Student: The target is a BrnT family toxin, with this sequence: MKIKRFDWDNTNIEHIARHNVTPDEAEEAFIDALFRKGRDRRLLVYGVTDAGRYLLVVVILKPDGVARVITARDMSRSERRYYLREKGVW

The starting antibody Fv is: VH: EVQLVQSGAEVKKPGSSVKVSCKASGGTFSEDNYSWVRQAPGQGLEWMGGIILQYEIINYAQKFQGRVTITADESTSTAYMELSSLRSEDTAVYYCARREVSLGAFTSWGQGTLVTVSS VL: NFMLTQPHSVSESPGKTVTISCTRSSGSIESNLIYWYQQRPGSAPTTVIYRNTNRFSGVPDRFSGSIDSSSNSASLTISGLKTEDEADYYCQSKDTSLSASVFGGGTKLTVL

Computed backbone of the complex, before any changes:
């Protein structure tokens, strides 16, 4: 999965701010991500920020490697365990 | 910065067991991946296993399955590795290492514990 | 299950550039991150490169990491070699199928 850029505007920035997530954090989650298909052409991105925060980021992939972030939030404990086991972080 | 201090060198007889400790200072102990990596004289690094205490995840390298036990004690911020049925080829320096999840690398290493197995 | 193969030794003169290779035997290097560690004699390893190309804190910018999909390999490149760079270098990757870490065999760098 290669993302060339992110599609940010005030709408999605303000939306993820409700979960105390910044655009930088959402982008960082893609670096060592676990990707899963979601509903309605969404991509689920399980990842960890540079500061060690576990995020679930939901995006729609647009043409030319553009990702539009729909939402981003902290993972639950069960989601963190799932991520750690699936990524083989050993 | 996380610092890892290991227990001292040990001399063991074949067939016995050894338990090496690794005390961490700094960081969030229970959330971190504490792994054990050994190095025989003149040889490379060999991963033995690791633990993430908070999520109750423990994994062992296949080579050591059945002989190695990795545990941790959150109250003392200490990880342990026990290797049983020791043989002369188990003579090595045993390192604990903390894998930092965000970077994905072993960013903190203990000083190493020499375990010598001789008759 | 896979191996990471490194040359046993490399050498080069001070001020020159050396490249240490790390070839993954199976599975794509594009989908599996590579890490690099330095180990000086008598010391524990230290982190040099994480996630293919990122220098760890305090690592001089003369150290760089790269991957090459066509050869399924990673490389550690050290320019402006100094005598202090003499060490063993290990690449490392995760084996997601076995939930394990795998180290390369190590490369002894000699600075002549």
């Amino acid at each position: 999965m290669k993302i060339k850029r992110f599609d940010w505007d005030n709408t999605n920035i303000e939306h993820i701010a409700r979960h105390n997530v910044t655009p930088d954090e959402a982008e960082e989650a893609f670096i060592d991500a676990l990707f899963r298909k979601g509903r309605d052409r969404r991509l689920l991105v399980y990842g960890v920020t540079d500061a060690g925060r576990y995020l679930l980021v939901v995006v729609i992939l647009k043409p030319d490697g553009v990702a539009r972030v729909i939402t981003a939030r902290d993972m639950s404990r069960s989601e963190r365990r799932y991520y750690l086991r699936e990524k083989g972080v050993w | 910065e996380v610092q890892l201090v290991q227990s001292g060198a040990e001399v063991k007889k074949p067939g016995s067991s050894v338990k090496v400790s690794c005390k961490a200072s700094g960081g969030t102990f229970s959330e971190d991946n504490y792994s054990w990596v050994r190095q025989a004289p003149g040889q490379g690094l060999e991963w033995m296993g690791g633990i993430i205490l908070q999520y109750e995840i423990i994994n062992y390298a296949q080579k050591f399955q059945g002989r190695v036990t990795i545990t941790a004690d959150e109250s003392t911020s200490t990880a342990y590795m026990e290797l049983s049925s020791l043989r002369s080829e188990d003579t090595a320096v045993y390192y604990c290492a903390r894998r930092e999840v965000s970077l994905g690398a072993f960013t903190s290493w203990g000083q190493g514990t020499l375990v010598t197995v001789s008759s | 299950n896979f191996m990471l193969t490194q040359p046993h030794s490399v050498s080069e003169s001070p001020g020159k550039t050396v490249t240490i290779s790390c070839t993954r035997s199976s599975g794509s290097i594009e989908s599996n991150l590579i890490y690099w560690y330095q180990q000086r004699p008598g010391s524990a390893p230290t982190t040099v490169i994480y996630r293919n190309t990122n220098r760890f804190s305090g690592v001089p910018d003369r150290f760089s990491g790269s991957i090459d999909s066509s050869s399924n390999s990673a490389s550690l490149t050290i320019s402006g070699l100094k005598t202090e760079d003499e060490a063993d270098y290990y690449c490392q990757s995760k084996d997601t199928s076995l939930s394990a870490s795998v180290f390369g065999g190590g490369t002894k760098l000699t600075v002549l």

Tutor: All the structures and binding effects discussed here are computed, and none has been measured.

Student: Numbering each chain sequentially, with H: and L: for the heavy and light chains and no prefix for the target, what does H:G50M do?

Tutor: H:Gly50, in CDR-H2, only grazes the target's last residue, Trp90. With methionine, predicted affinity is about the same, so the starting design remains our reference. The new side chain packs against Trp90, as does L:Ser99, but H:Asn33 and H:Ile52 lose their packing there, probably an even trade.

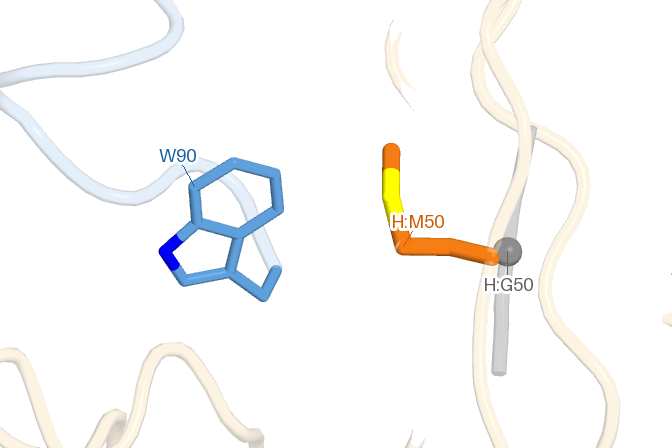
H:G50M beside Trp90, with the old side chain in gray, the new one in orange and the target in blue. Each close-up shows one of several predicted models, with close polar atoms joined by dashes; some don't hold up in repeat predictions, and the text doesn't count them.

Student: L:Lys94 in CDR-L3 forms a salt bridge with Asp32. What about L:K94F?

Tutor: It is expected neither to help nor to hurt, and is not kept. The ring lies against Trp90, which may make up for the lost charge pair.

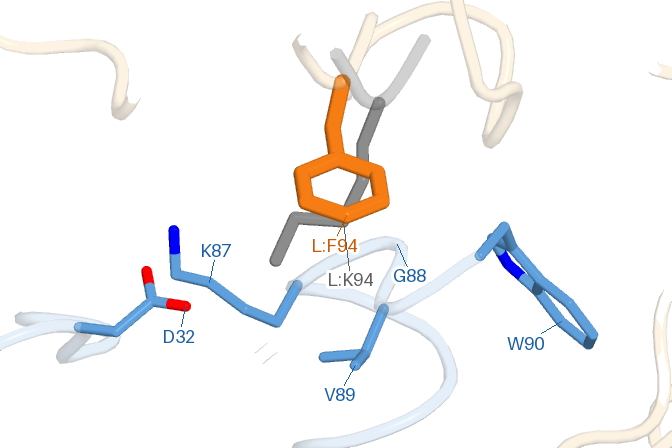
L:K94F with Asp32 and the stretch from Lys87 to Trp90.

Student: What if H:I51V, L:K94R and L:S101W come together?

Tutor: H:Ile51 hardly reaches Trp90, L:Lys94 pairs with Asp32, and L:Ser101 hydrogen-bonds to the Trp90 backbone. Predicted affinity is far lower. The mutant cannot be placed reliably on the target, so no contacts explain the loss. A tryptophan replacing a small serine might crowd Trp90, but no mutation is isolated.

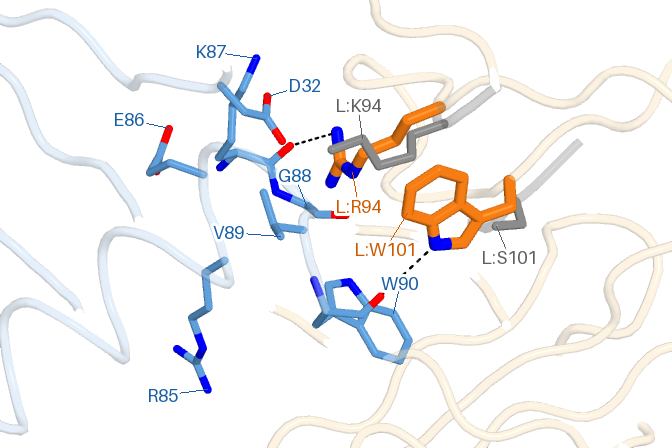
L:K94R and L:S101W with Asp32 and target residues Arg85 to Trp90.

Student: And H:I51M, H:Y55W and H:I57Y, all in CDR-H2?

Tutor: H:Ile51 is peripheral, but H:Tyr55 lies along a target helix at Arg77, Arg80, Arg81 and Leu84, while H:Ile57 meets Arg81, Leu84, Arg85 and Trp90. The set is expected to hurt badly. No trustworthy complex emerges; perhaps the larger rings cannot both fit against the helix.

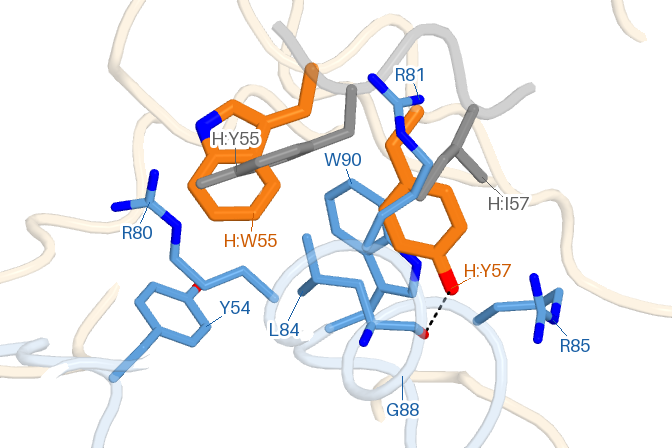
H:Y55W and H:I57Y near Arg80, Arg81, Leu84, Arg85 and Trp90.

Student: How does the mutant with H:G50M, H:R99I and L:R51E fare?

Tutor: H:Gly50 sits near Trp90. H:Arg99, in CDR-H3, bonds to the Val89 backbone and rests on Val89 and Trp90, and L:Arg51, in CDR-L2, touches Ile31 and pairs with Asp50. These mutations are expected to reduce affinity sharply, and the binding geometry becomes uncertain. Since H:G50M alone is neutral, suspicion falls on the others or the combination: isoleucine's side chain cannot donate a hydrogen bond, and glutamate may repel Asp50.

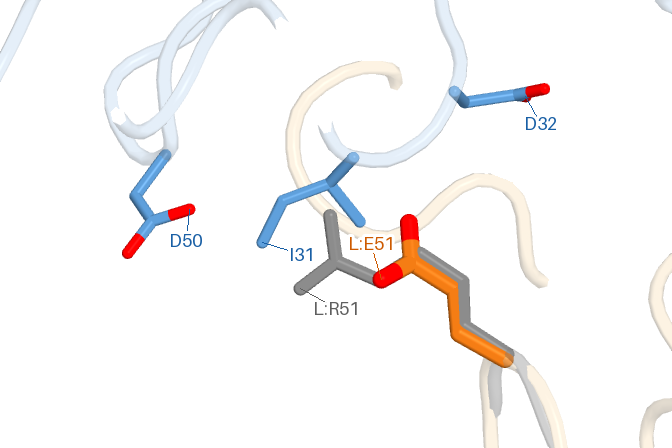
L:R51E, overlaid on the earlier design's pose, with Ile31, Asp32 and Asp50.

Student: H:Asn33 in CDR-H1 hydrogen-bonds to the Val89 backbone and touches Trp90. What happens with H:N33P?

Tutor: The modelled interface improves, and this mutant becomes the reference. Proline gives up the hydrogen bond but packs against both Val89 and Trp90. Trp90 also gains a hydrogen bond with H:Asn59 and contact with L:Lys94, while losing H:Ile57. A compact nonpolar ring plausibly suits these hydrophobic residues, and it may also stiffen the antibody loop.

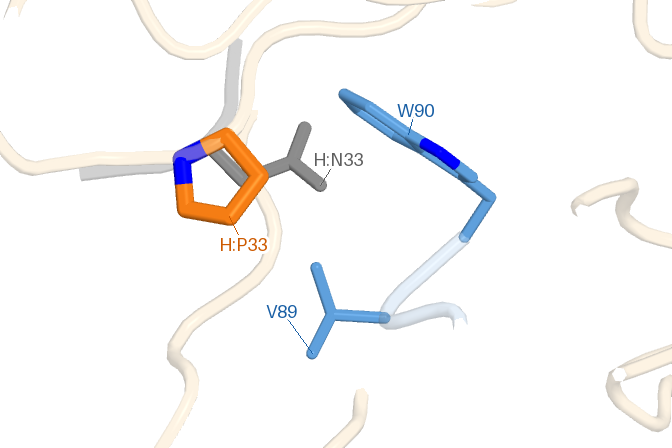
H:N33P next to Val89 and Trp90.

Student: H:Tyr55 covers the helix and hydrogen-bonds to Arg80. What does H:Y55L do?

Tutor: Predicted affinity hardly moves, so tyrosine stays. Leucine covers only Arg80 and Arg81, with backbone bonds to Arg77 and Arg81. Its neighbours may compensate, as H:Gln54 bonds to Arg80 and H:Glu56 forms a salt bridge with Arg77.

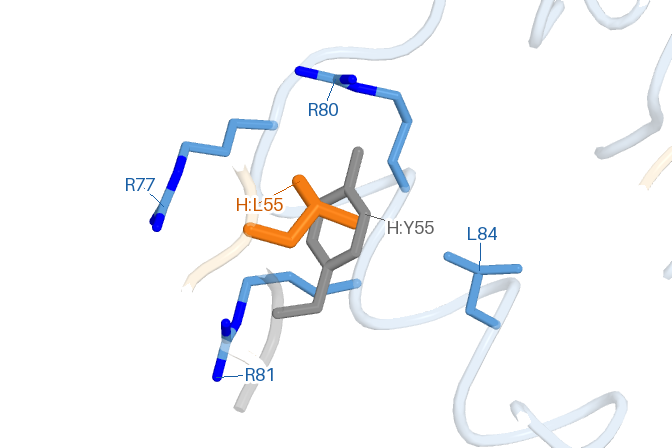
H:Y55L with Arg77, Arg80, Arg81 and Leu84.

Student: And L:A100G, where the CDR-L3 alanine just brushes Trp90?

Tutor: No real change is expected, and the reference stands. Glycine is equally marginal to Trp90, suggesting that the methyl group contributes little.

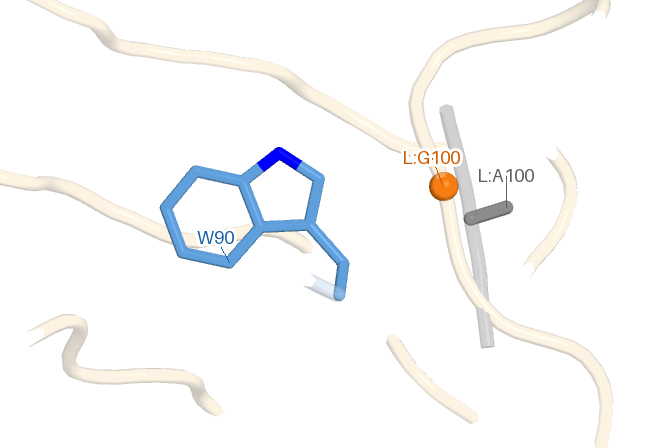
L:A100G near Trp90.

Student: H:Ser102 in CDR-H3 sits against Asp50 and hydrogen-bonds to its backbone. What about H:S102L?

Tutor: That is expected to hurt severely. There is no dependable bound structure to inspect, but leucine lacks the hydroxyl and adds bulk, so this spot beside the target's loop probably needs something small and polar.

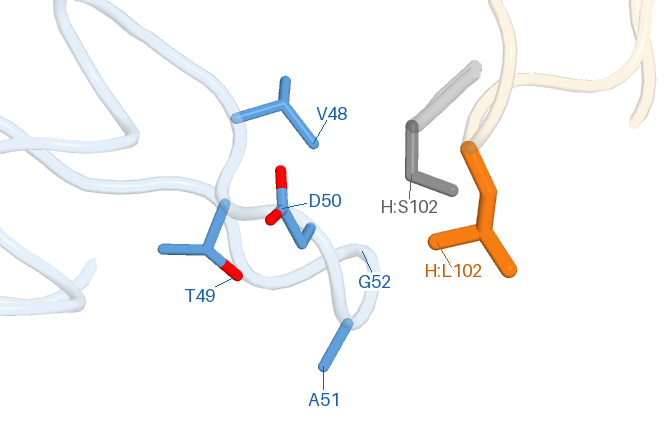
H:S102L with target residues Val48 to Gly52, including Asp50.

Student: L:Ser101 touches Trp90 and bonds to its backbone. How does L:S101D compare?

Tutor: The modelled interface is about as good as before, and serine is retained. Aspartate leaves Trp90 and only skims Val89. H:Ile57 regains Trp90, but H:Asn59 loses its bond there, so the contacts do not readily explain the tolerance.

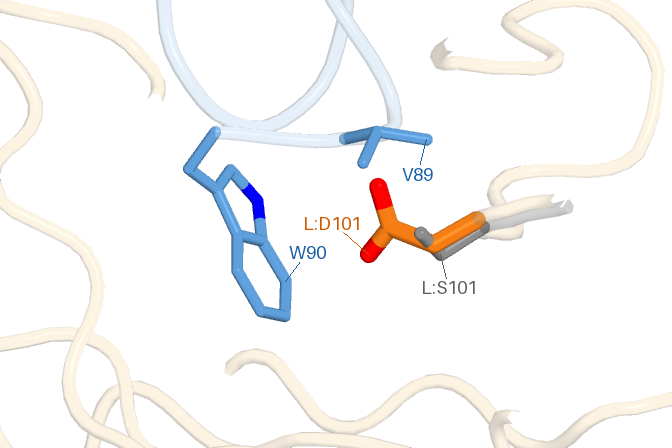
L:S101D beside Val89 and Trp90.

Student: What about combining H:G50A, H:V101L and L:L33I?

Tutor: H:Gly50 borders Trp90, H:Val101 in CDR-H3 rests on the strand residues Val48 and Tyr54, and L:Leu33 in CDR-L1 meets Asp32. The modelled interface deteriorates greatly. H:Leu101 shifts to Leu84 and Val89, alanine reaches Trp90, and L:Ile33 keeps Asp32. Leaving the strands may be costly, as may losing the bond between H:Asn59 and Trp90, but the effects cannot be separated.

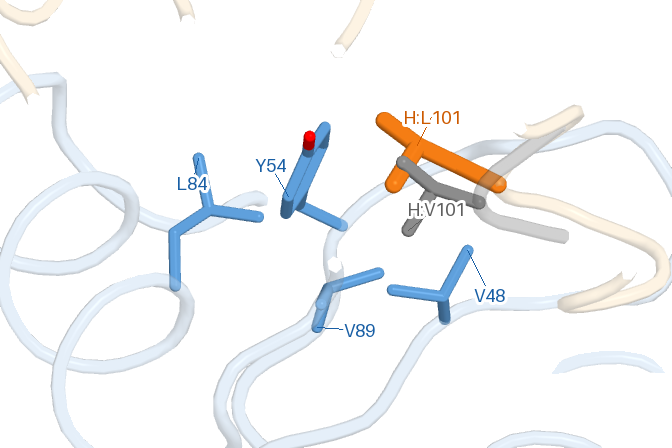
H:V101L among Val48, Tyr54, Leu84 and Val89.

Student: And L:L33F alone, replacing that leucine against Asp32?

Tutor: Predicted affinity is higher, so it joins H:N33P in the reference. Phenylalanine still lies on Asp32, and its broad face may cover that loop better. The contacts leave the gain largely unexplained, since L:Arg51 loses its salt bridge to Asp50 and H:Val101 loses Val48.

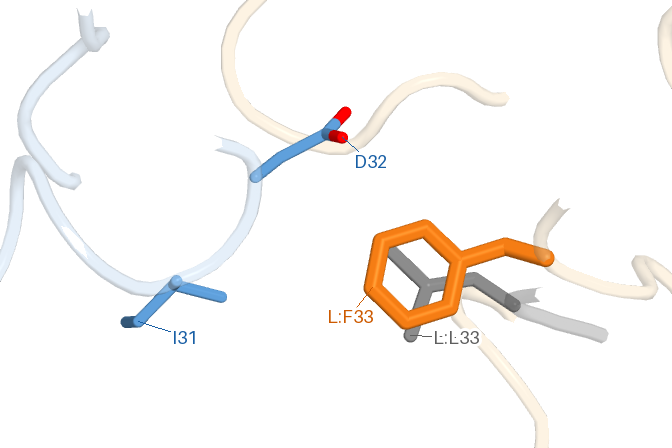
L:L33F with Ile31 and Asp32.

Student: What do H:Q54K, H:R99K and L:K94L do together?

Tutor: In this reference, H:Gln54 has a backbone hydrogen bond with Arg77, and H:Arg99 touches Val89 and bonds to its backbone. L:Lys94 now bonds to the backbones of Lys87 and Gly88 and touches Trp90. The trio is expected to enhance affinity, and all three are carried forward.

H:Lys99 packs against both Val89 and Trp90 and bonds to their backbones, L:Leu94 lies against Gly88 and Trp90, and L:Gln92 gains a bond to the Trp90 backbone. H:Lys54 adds packing against Arg77, though its charge sits near the similarly positive Arg80. A closer grip on the target's tail may outweigh that repulsion, but no single mutation can take the credit.

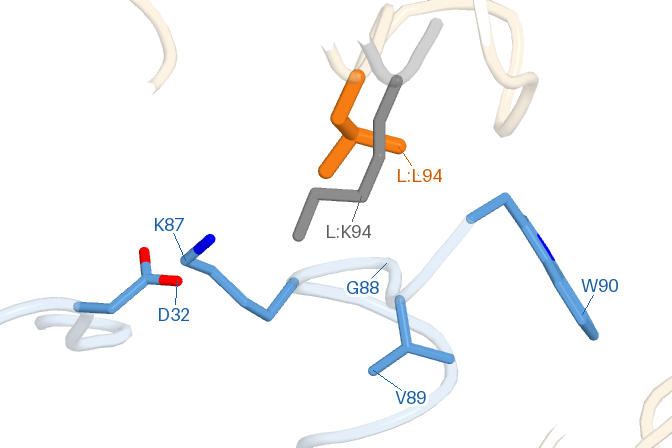
L:K94L with Asp32, Lys87, Gly88, Val89 and Trp90.

Student: H:Ile52 in CDR-H2 contacts Leu84 and Trp90. What follows from H:I52M?

Tutor: Predicted affinity is lower. Methionine keeps Leu84 but trades Trp90 for Val89, and the L:Gln92 bond to Trp90 disappears. The branched isoleucine seems to seat the tryptophan better than a flexible chain does.

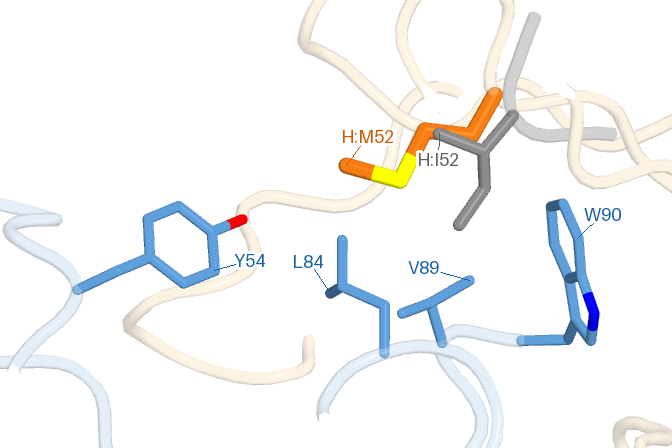
H:I52M with Tyr54, Leu84, Val89 and Trp90.

Student: Suppose the mutant carries H:K54Y, H:K99L and L:F33S?

Tutor: H:Lys54 lies on Arg77 near Arg80, H:Lys99 holds Val89 and Trp90, and L:Phe33 here covers Ile31 as well as Asp32. Affinity is expected to stay roughly level, leaving the reference unchanged. Leucine keeps the packing without the hydrogen bonds, and serine makes no lasting contact. Tyrosine keeps Arg77 while removing the positive charge near Arg80, which might offset those losses.

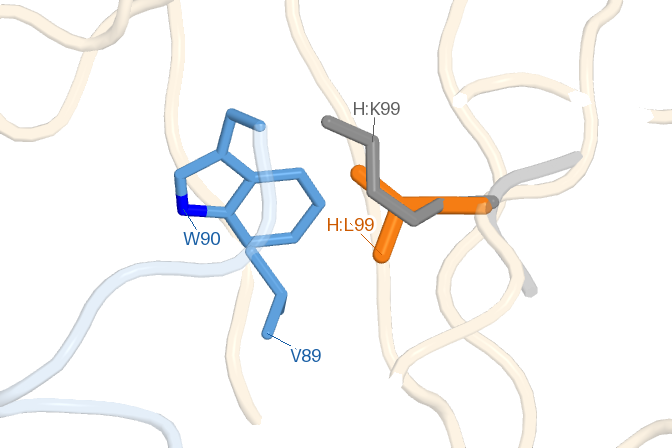
H:K99L against Val89 and Trp90.

Student: Back at H:Gly50, on the fringe of Trp90, what does H:G50F do?

Tutor: It is expected to reduce affinity greatly. The ring reaches Val89 and Trp90, but H:Asn59 loses Trp90 altogether and H:Lys99 loses its bond to Val89. Flexible methionine is tolerated here in the starting design, so the likely trouble is rigid bulk displacing useful neighbours.

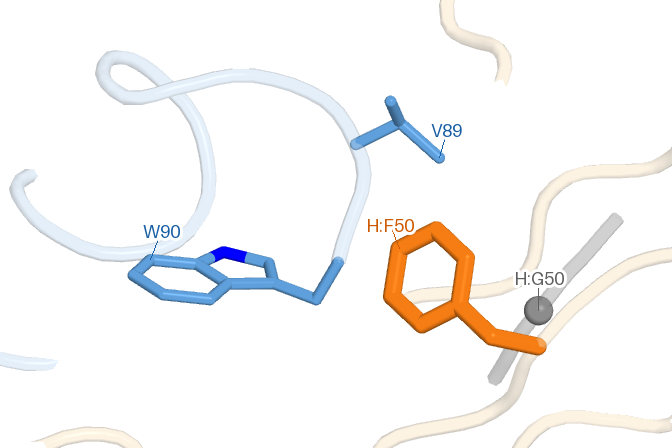
H:G50F beside Val89 and Trp90.

Student: How about H:Y55F, H:V101T and L:Q92L?

Tutor: H:Tyr55 lines the helix and bonds to Arg80, H:Val101 now touches Val89, and L:Gln92 in CDR-L3 bonds to the Trp90 backbone. Here the modelled interface deteriorates steeply. Phenylalanine preserves the helix packing but not the Arg80 bond, threonine makes only glancing contact, and leucine has no stable hold on the target. Each gives something up, so the cost may be shared.

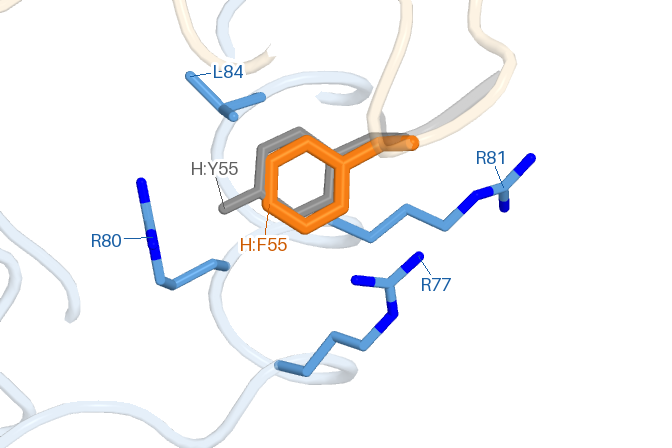
H:Y55F along Arg77, Arg80, Arg81 and Leu84.

Student: And H:Y55E, given that the tyrosine faces Arg77, Arg80, Arg81 and Leu84?

Tutor: It is expected to hurt. Glutamate does form a salt bridge with Arg80 and keeps Arg81 and Leu84, but packing against Arg77 and Arg80 is lost, along with the L:Gln92 bond to Trp90. Because leucine is tolerated here in an earlier reference, nonpolar contact with the arginines' long side chains probably matters more than matching their charge.

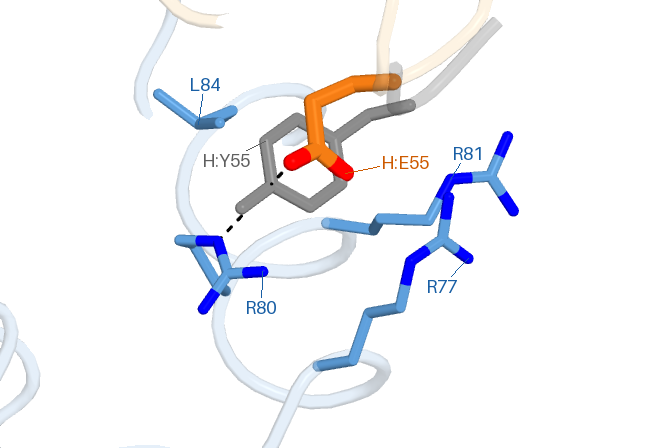
H:Y55E facing Arg77, Arg80, Arg81 and Leu84.

Student: Which design is best overall?

Tutor: The one carrying H:N33P, H:Q54K, H:R99K, L:L33F and L:K94L. Its predicted affinity is far higher than the starting design's, and its interface is modelled with confidence. Its sequence is: VH: EVQLVQSGAEVKKPGSSVKVSCKASGGTFSEDPYSWVRQAPGQGLEWMGGIILKYEIINYAQKFQGRVTITADESTSTAYMELSSLRSEDTAVYYCARKEVSLGAFTSWGQGTLVTVSS VL: NFMLTQPHSVSESPGKTVTISCTRSSGSIESNFIYWYQQRPGSAPTTVIYRNTNRFSGVPDRFSGSIDSSSNSASLTISGLKTEDEADYYCQSLDTSLSASVFGGGTKLTVL

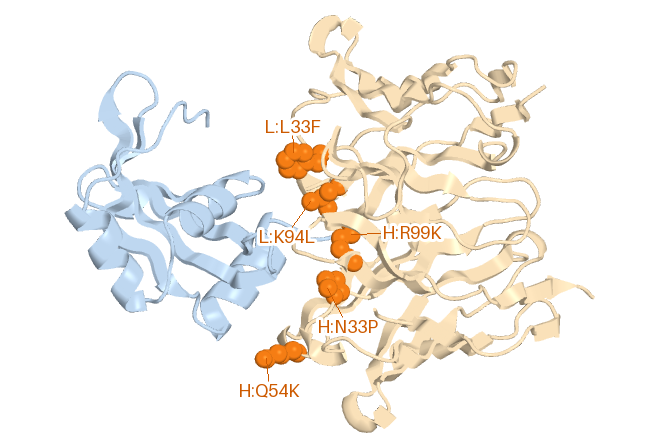
The whole final complex, with the target in pale blue, the binder in pale orange and the side chains that differ from the start as orange spheres.

Student: So what does this target want from a binder?

Tutor: Above all, the predictions favor a snug pocket for its tail, Val89 and Trp90. H:Pro33, the framework residue H:Trp47, H:Ile52, H:Val101 and L:Leu94 supply nonpolar walls, while H:Asn59, H:Lys99, L:Gln92 and L:Ser101 add hydrogen bonds, not all of them essential.

Along the helix from Arg77 to Arg85, they favor side chains with ample nonpolar surface, such as tyrosine or leucine at H:55 beside H:Ile57. They also prefer phenylalanine at L:33, over Ile31 and Asp32, and a small hydrogen-bonding residue at H:102, against the Asp50 backbone.

They argue against a rigid ring at H:50, methionine at H:52, glutamate at H:55 and leucine at H:102. In these models, a new contact tends to be worth little if it loosens the hold on Trp90.